A tryptophan in a loop of the target, a tyrosine-specific protein phosphatase domain-containing protein from flowering plants (Mesangiospermae), marked the binding site, along with an aromatic helix face and several basic side chains. The binder was a 65-residue minibinder that met this surface with two helices. All structures and outcomes here were computed predictions, and no binding was measured.

Target sequence: MLLGKNTDGSFPIWSLIMFSPYLYFVQGFSVLRRLKSREDPYTEVVNGLFVGGWPSSPEKMPPGSPAVVDCTCEFPRVFSNSRNGYLCVPTWDTRSPDPGAIESAVRWACRKRTQNIPIFVHCAYGHGRSVAVMCALLVALGVVDDWKNAEKLIRDKRPYIRLNALHRKALEEWSKNRLSPPKTGSNSRH

Starting binder sequence: SEYERALREARREYREEHEDERASLEEDLREAEEAGDEDEANLVRFGIRMLDIMYRISNEFYYGR

In silico complex, binder last:
């Protein structure tokens, strides 16, 4: 991992030194692009579940002090001091979290949902990486039967989403792992 | 491999996204020029330049040849 963003959202010092010009360019470009866009900064897909872009200002955070799942390598954790939690799933734009990372994020978010804590899953623009994770979360919560139906449900409310081939492959593998989990010899409910 | 195929497809999809965004900005530019709004036209020209630079750098960073 060239950037090495930690799961708490912090950047290692070497990463900041090596990639600062690129990070500033990406962050500035993202802010400018979103200023021209009329797309909502976030979308409530179902009650309590939000998907969206990087919350560059406080008004871009969903209400209810959501637990945040940050699916980026390239953006800082600026407005996620919520006592309800923050998890980083560090993923470069155009790439996908691997199926294990998806499963870990989904389990974390499900635990928050049992406490009636809203969830905000975000990436840069709320179109790819965060949509992949939200698809898996919707399946895990039983809102829909599979990730393709999850994608349709999200697209109905956020029409510019676009899962690429890596996102789709990761979701297919994640789905297969749920149906046929590895056998480890222990039947334990964790 | 399936992963390498998916990676090549994702790279192609990224290029197509760039082309689509650029085409949208080119339409915005045409509209600004037809309206005689030179301030908007200049802003859109700057946006196209930045989009191209962003794509060129990011494509190498994510998918390097």

Each design was compared with the parent sequence, meaning the best binder up to that point. The first carried E9S, in helix 1, where the binder's Glu9 rested against target Ala165 and formed a salt bridge with Arg168. In the presence of E9S, predicted binding appeared diminished. Serine only grazed Ala165, and the binder's Ile53 lost its contact with target Phe25. The short side chain probably gave up useful packing as well as the charge pair.

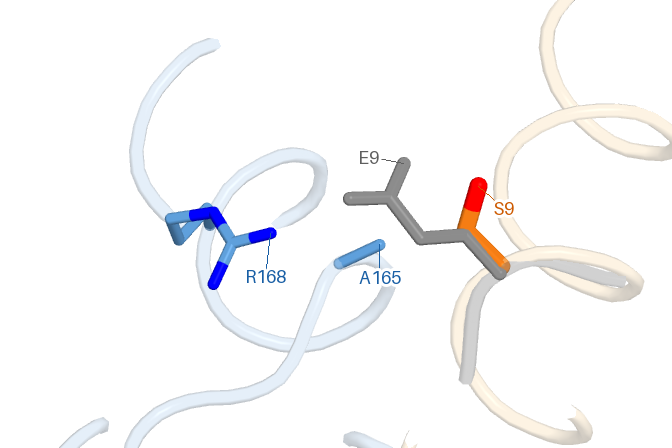
E9S beside target Ala165 and Arg168, with the old side chain in gray, the new one in orange and target residues in blue. These views use one predicted model apiece and draw its polar contacts as dashes; the text counts only contacts that most of the models share.

E17Q/Y63N changed both helices. The binder's Glu17 had packed and paired with target Arg162, while its Tyr63 lay against target Thr94 and hydrogen-bonded to that residue's side chain and backbone. When the pair was applied, contact with the target was expected to weaken. The variant could not be placed reliably on the target, and neither mutation could be blamed alone.

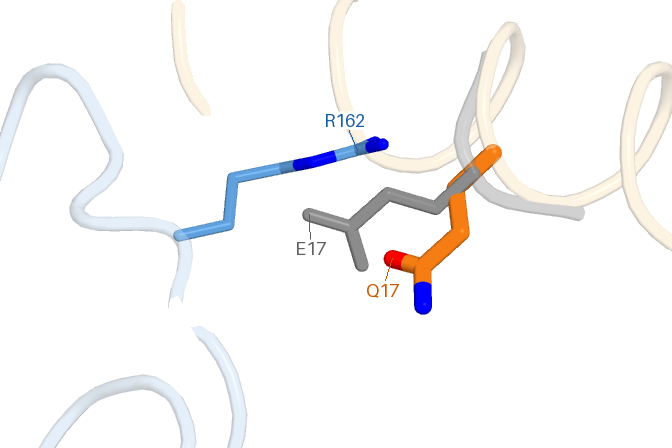
E17Q with target Arg162, the variant overlaid on the parent's pose.

E2Q removed the charge from the binder's Glu2, which formed a salt bridge with target Lys169. The computed verdict for binding was no change, and the parent sequence stayed. Gln2 barely reached Lys169, suggesting that this salt bridge near the end of the helix contributed little.

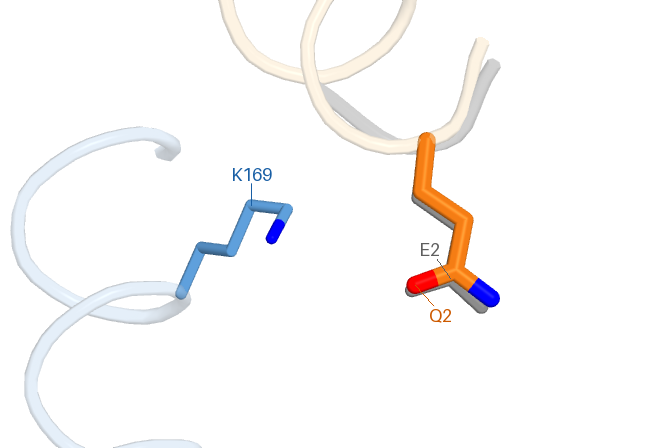
E2Q and target Lys169.

E2W put a large aromatic ring in place of the same glutamate opposite target Lys169. The modelled interaction suffered. Trp2 lay against Lys169, but the binder's Ala6 no longer did. Since glutamine had shown the charge to be dispensable, the likelier cause was bulk that disturbed the neighbouring packing.

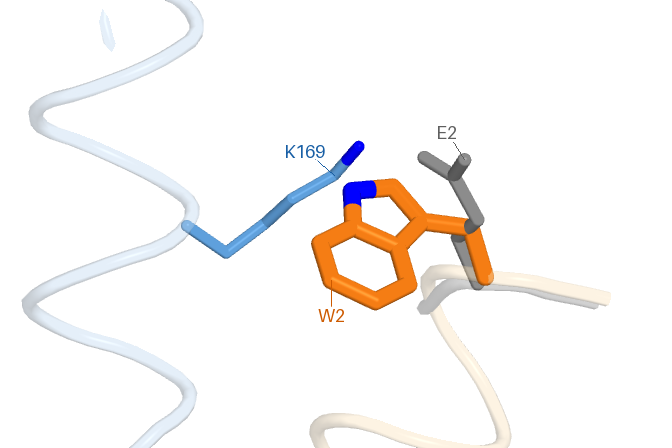
E2W and target Lys169.

E17D shortened the binder's Glu17, the acidic partner of target Arg162, by one methylene group. With this mutation, predicted binding appeared unaffected, and it was not kept. Asp17 retained the salt bridge without the packing, so the charge seemed to matter more here than side-chain length.

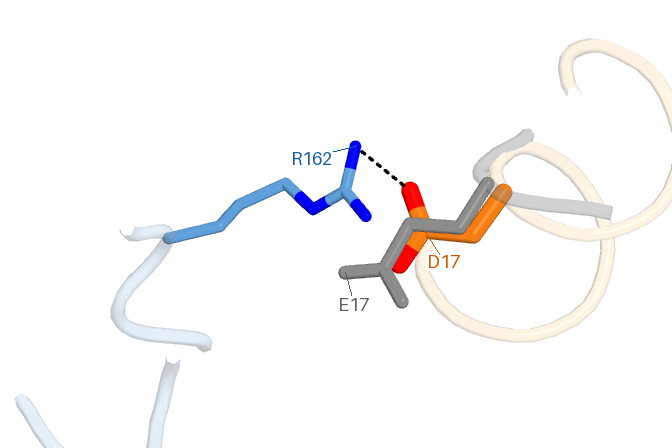
E17D beside target Arg162.

F61L altered helix 2, where the binder's Phe61 sat among target Phe19, Tyr22 and Trp92. When it was applied, contact with the target was predicted to strengthen, and this design became the parent sequence. Leu61 stayed against Tyr22 and Trp92 but left Phe19, and the binder's Tyr3 gained a hydrogen bond to target Arg95. Leucine may have let the binder settle differently, though the local contacts alone did not explain the gain.

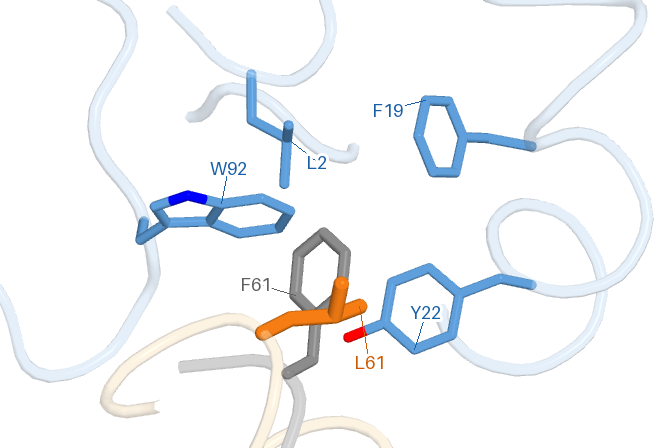
F61L among target Leu2, Phe19, Tyr22 and Trp92.

A6V/E13Q changed helix 1. The binder's Ala6 had touched target Ala165 and Lys169, while its Glu13 lay against target Asn164, hydrogen-bonded to the Ala165 backbone and paired with Arg168. The computed verdict for binding was improvement, and both mutations were carried forward. Val6 extended its packing to target Leu166, and Gln13 kept the glutamate's contacts except for the salt bridge. Fuller hydrophobic packing was a plausible reason, but neither mutation was tested alone.

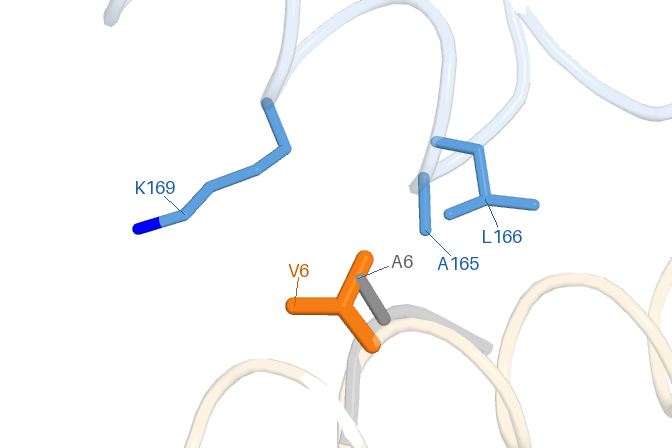
A6V with target Ala165, Leu166 and Lys169.

L7E placed an acid at the binder's Leu7, which in the current parent touched target Leu166. The modelled interaction benefited, and the mutation joined the parent sequence. Glu7 lay along target Arg95 and formed a salt bridge with it. Pairing with this loop arginine was apparently worth more than the hydrophobic contact it replaced, perhaps because other binder residues still covered Leu166.

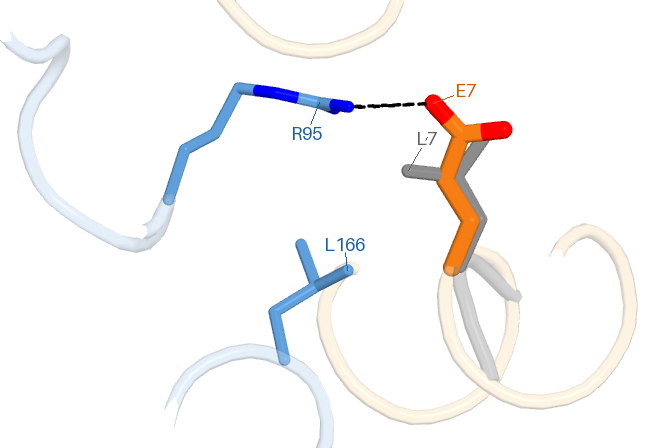
L7E with target Arg95 and Leu166.

L61D introduced an acid at the binder's Leu61, which nestled against target Tyr22 and Trp92. In its presence, predicted binding appeared greatly diminished. Asp61 left Trp92 and only brushed Tyr22. The binder's Ser58 also lost its hydrogen bond to Tyr22, although its Met54 gained contact with target Val26. A short, charged side chain was probably unable to cover these rings and costly to remove from water.

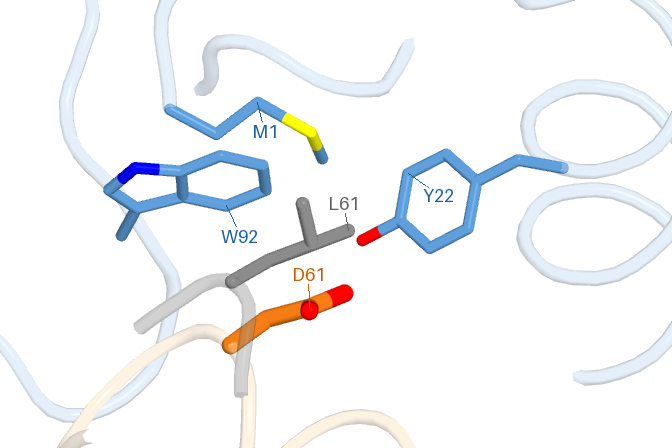
L61D with target Met1, Tyr22 and Trp92.

Q13R replaced the binder's Gln13, which rested on target Asn164 and hydrogen-bonded to the Ala165 backbone. When it was applied, contact with the target was expected to weaken sharply. No dependable bound arrangement emerged, so the new contacts were unknown. Glutamate and glutamine could both accept a backbone hydrogen bond, whereas arginine's side chain could not, and it may also have been repelled by target Arg168.

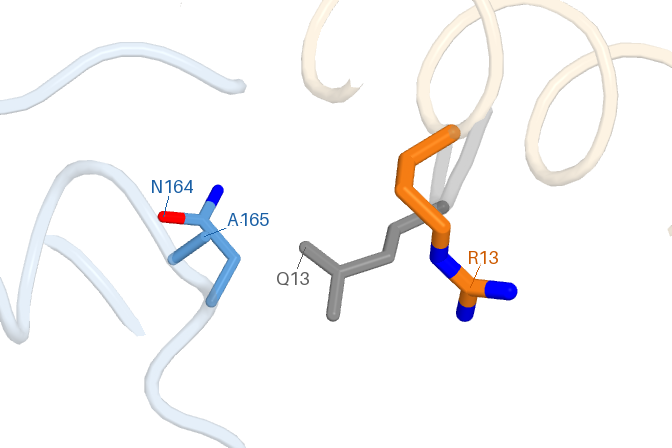
Q13R beside target Asn164 and Ala165.

E21M/S58V exchanged polar side chains for hydrophobic ones. The binder's Glu21 had formed a salt bridge with target Arg33, and its Ser58 a hydrogen bond with target Tyr22. The computed verdict for binding was severe impairment. The variant's position on the target was uncertain. Neither new side chain could make its predecessor's polar interaction, a possible cause, but their separate effects were unresolved.

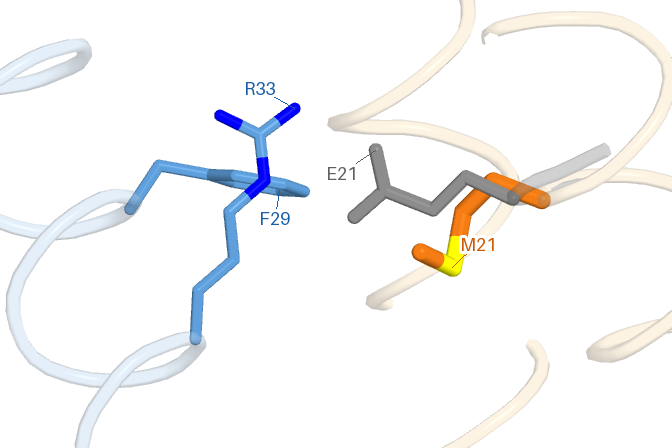
E21M with target Phe29 and Arg33, the variant superimposed on the parent's pose.

I53L swapped the binder's Ile53, which leaned on target Phe25, for its isomer. The modelled interaction was unaffected, and the parent sequence stood. Leu53 met the same ring, suggesting that either branching pattern supplied enough hydrophobic surface.

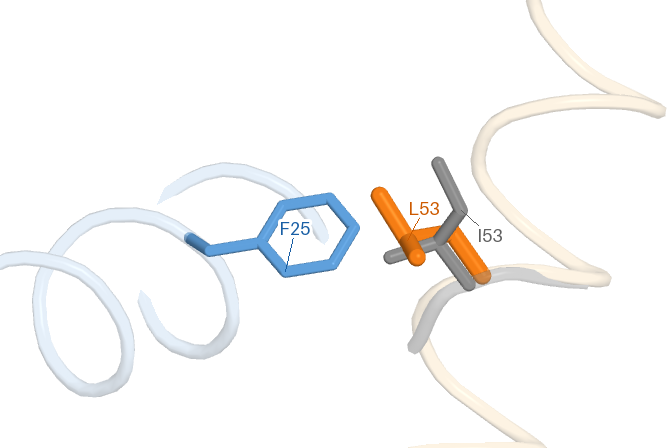
I53L beside target Phe25.

L61Y returned a ring to the position where the binder's Leu61 touched target Tyr22 and Trp92. In its presence, predicted binding appeared much the same, and leucine was retained. Tyr61 kept those contacts and also reached target Phe19, as phenylalanine had. There was evidently room for a ring, so smaller size alone was unlikely to explain leucine's earlier advantage.

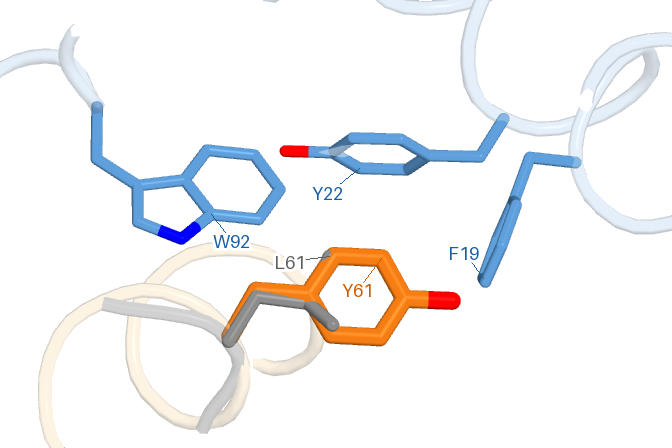
L61Y among target Phe19, Tyr22 and Trp92.

Y3R/Y62W replaced a tyrosine in each helix. The binder's Tyr3 had hydrogen-bonded to target Arg95 and rested on Leu166. Its Tyr62 had covered target Trp92, Asp93 and Thr94, with a backbone hydrogen bond to Arg95. When both mutations were applied, contact with the target was predicted to weaken. Trp62 preserved the loop contacts, while Arg3 found no lasting partner. This pointed toward position 3, where a positive charge would face a basic patch, although no design isolated it.

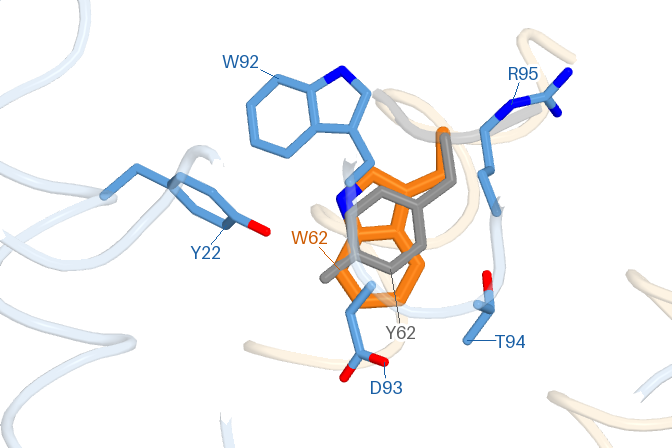
Y62W with target Tyr22, Trp92, Asp93, Thr94 and Arg95.

L51F enlarged the binder's Leu51, which lay against target Phe29. The computed verdict for binding was no change, and the mutation was not kept. Phe51 stayed on Phe29, and the binder's Met54 picked up target Val26. Leucine seemed already sufficient for this part of the hydrophobic face.

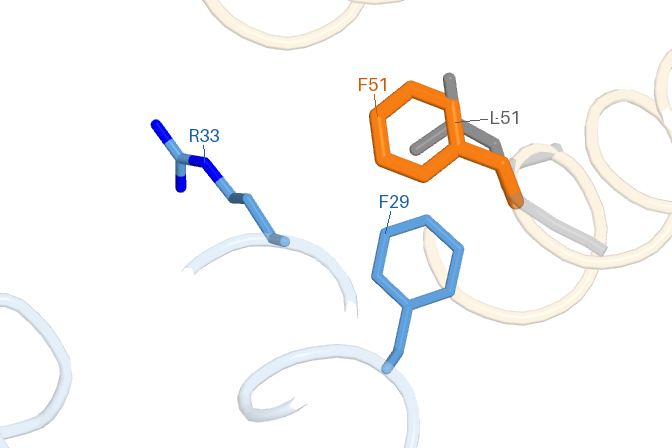
L51F with target Phe29 and Arg33.

E9Q neutralized the binder's Glu9, which by then touched target Ala165 without pairing with Arg168. The modelled interaction was essentially unaffected, leaving the parent sequence in place. Gln9 maintained the Ala165 contact. Beside the serine result, this suggested that reach mattered more than charge, though the two mutations were made in different parents.

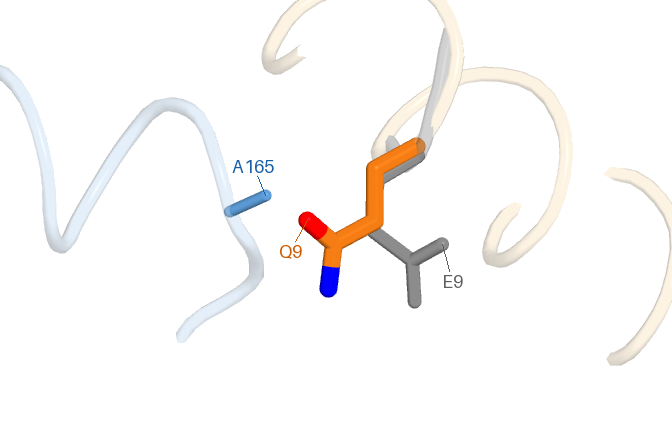
E9Q beside target Ala165.

Y62F removed the hydroxyl from the binder's Tyr62, which lay across target Trp92, Asp93 and Thr94 and made a backbone hydrogen bond to Arg95. With this mutation, predicted binding appeared unaffected, and tyrosine stayed. Phe62 reproduced all of these contacts, so the ring and backbone probably did the work.

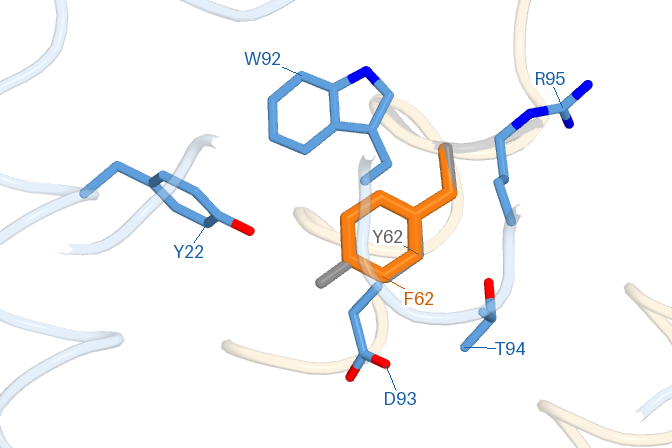
Y62F with target Tyr22, Trp92, Asp93, Thr94 and Arg95.

The best design overall carried A6V/L7E/E13Q/F61L. It was predicted to bind far better than the starting binder, and its interface was modelled with confidence.

Final binder sequence: SEYERVEREARRQYREEHEDERASLEEDLREAEEAGDEDEANLVRFGIRMLDIMYRISNELYYGR

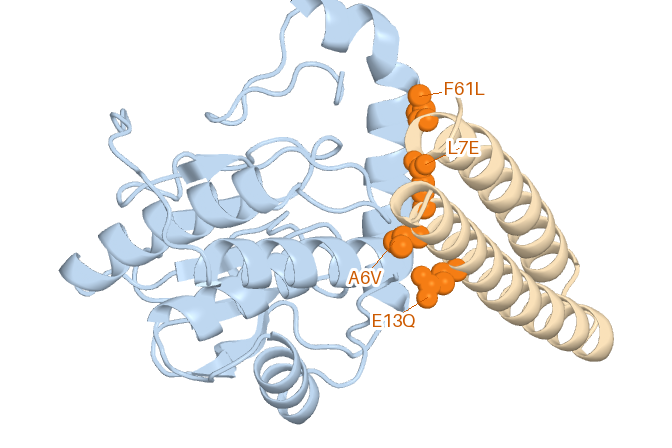
The whole final complex, with the target in pale blue, the binder in pale orange and the side chains of A6V/L7E/E13Q/F61L as orange spheres.

Taken together, the predictions favored a hydrophobic helix 2, with binder Met50, Leu51, Ile53, Met54 and Ile57 covering target Tyr22, Phe25 and Phe29. Conservative hydrophobic swaps at binder positions 51 and 53 made little difference. Position 61 did best with leucine or tyrosine against target Tyr22 and Trp92. Along the target loop from Trp92 to Arg95, binder position 62 accepted tyrosine or phenylalanine, and Tyr63 supplied hydrogen bonds.

On helix 1, the predictions favored acids facing the target's basic residues: binder Glu7 at Arg95, and glutamate or aspartate at position 17 for Arg162. Binder Glu21 and Asp28 also paired with target Arg33 and Lys36, though neither was tested alone. Around target Asn164 to Lys169, the preferred binder combined Tyr3, Val6 and Gln13 with glutamate or glutamine at position 9. The changes to avoid most were aspartate at 61, arginine at 13 and the E21M/S58V pair, with smaller predicted penalties for serine at 9, tryptophan at 2, E17Q/Y63N and Y3R/Y62W.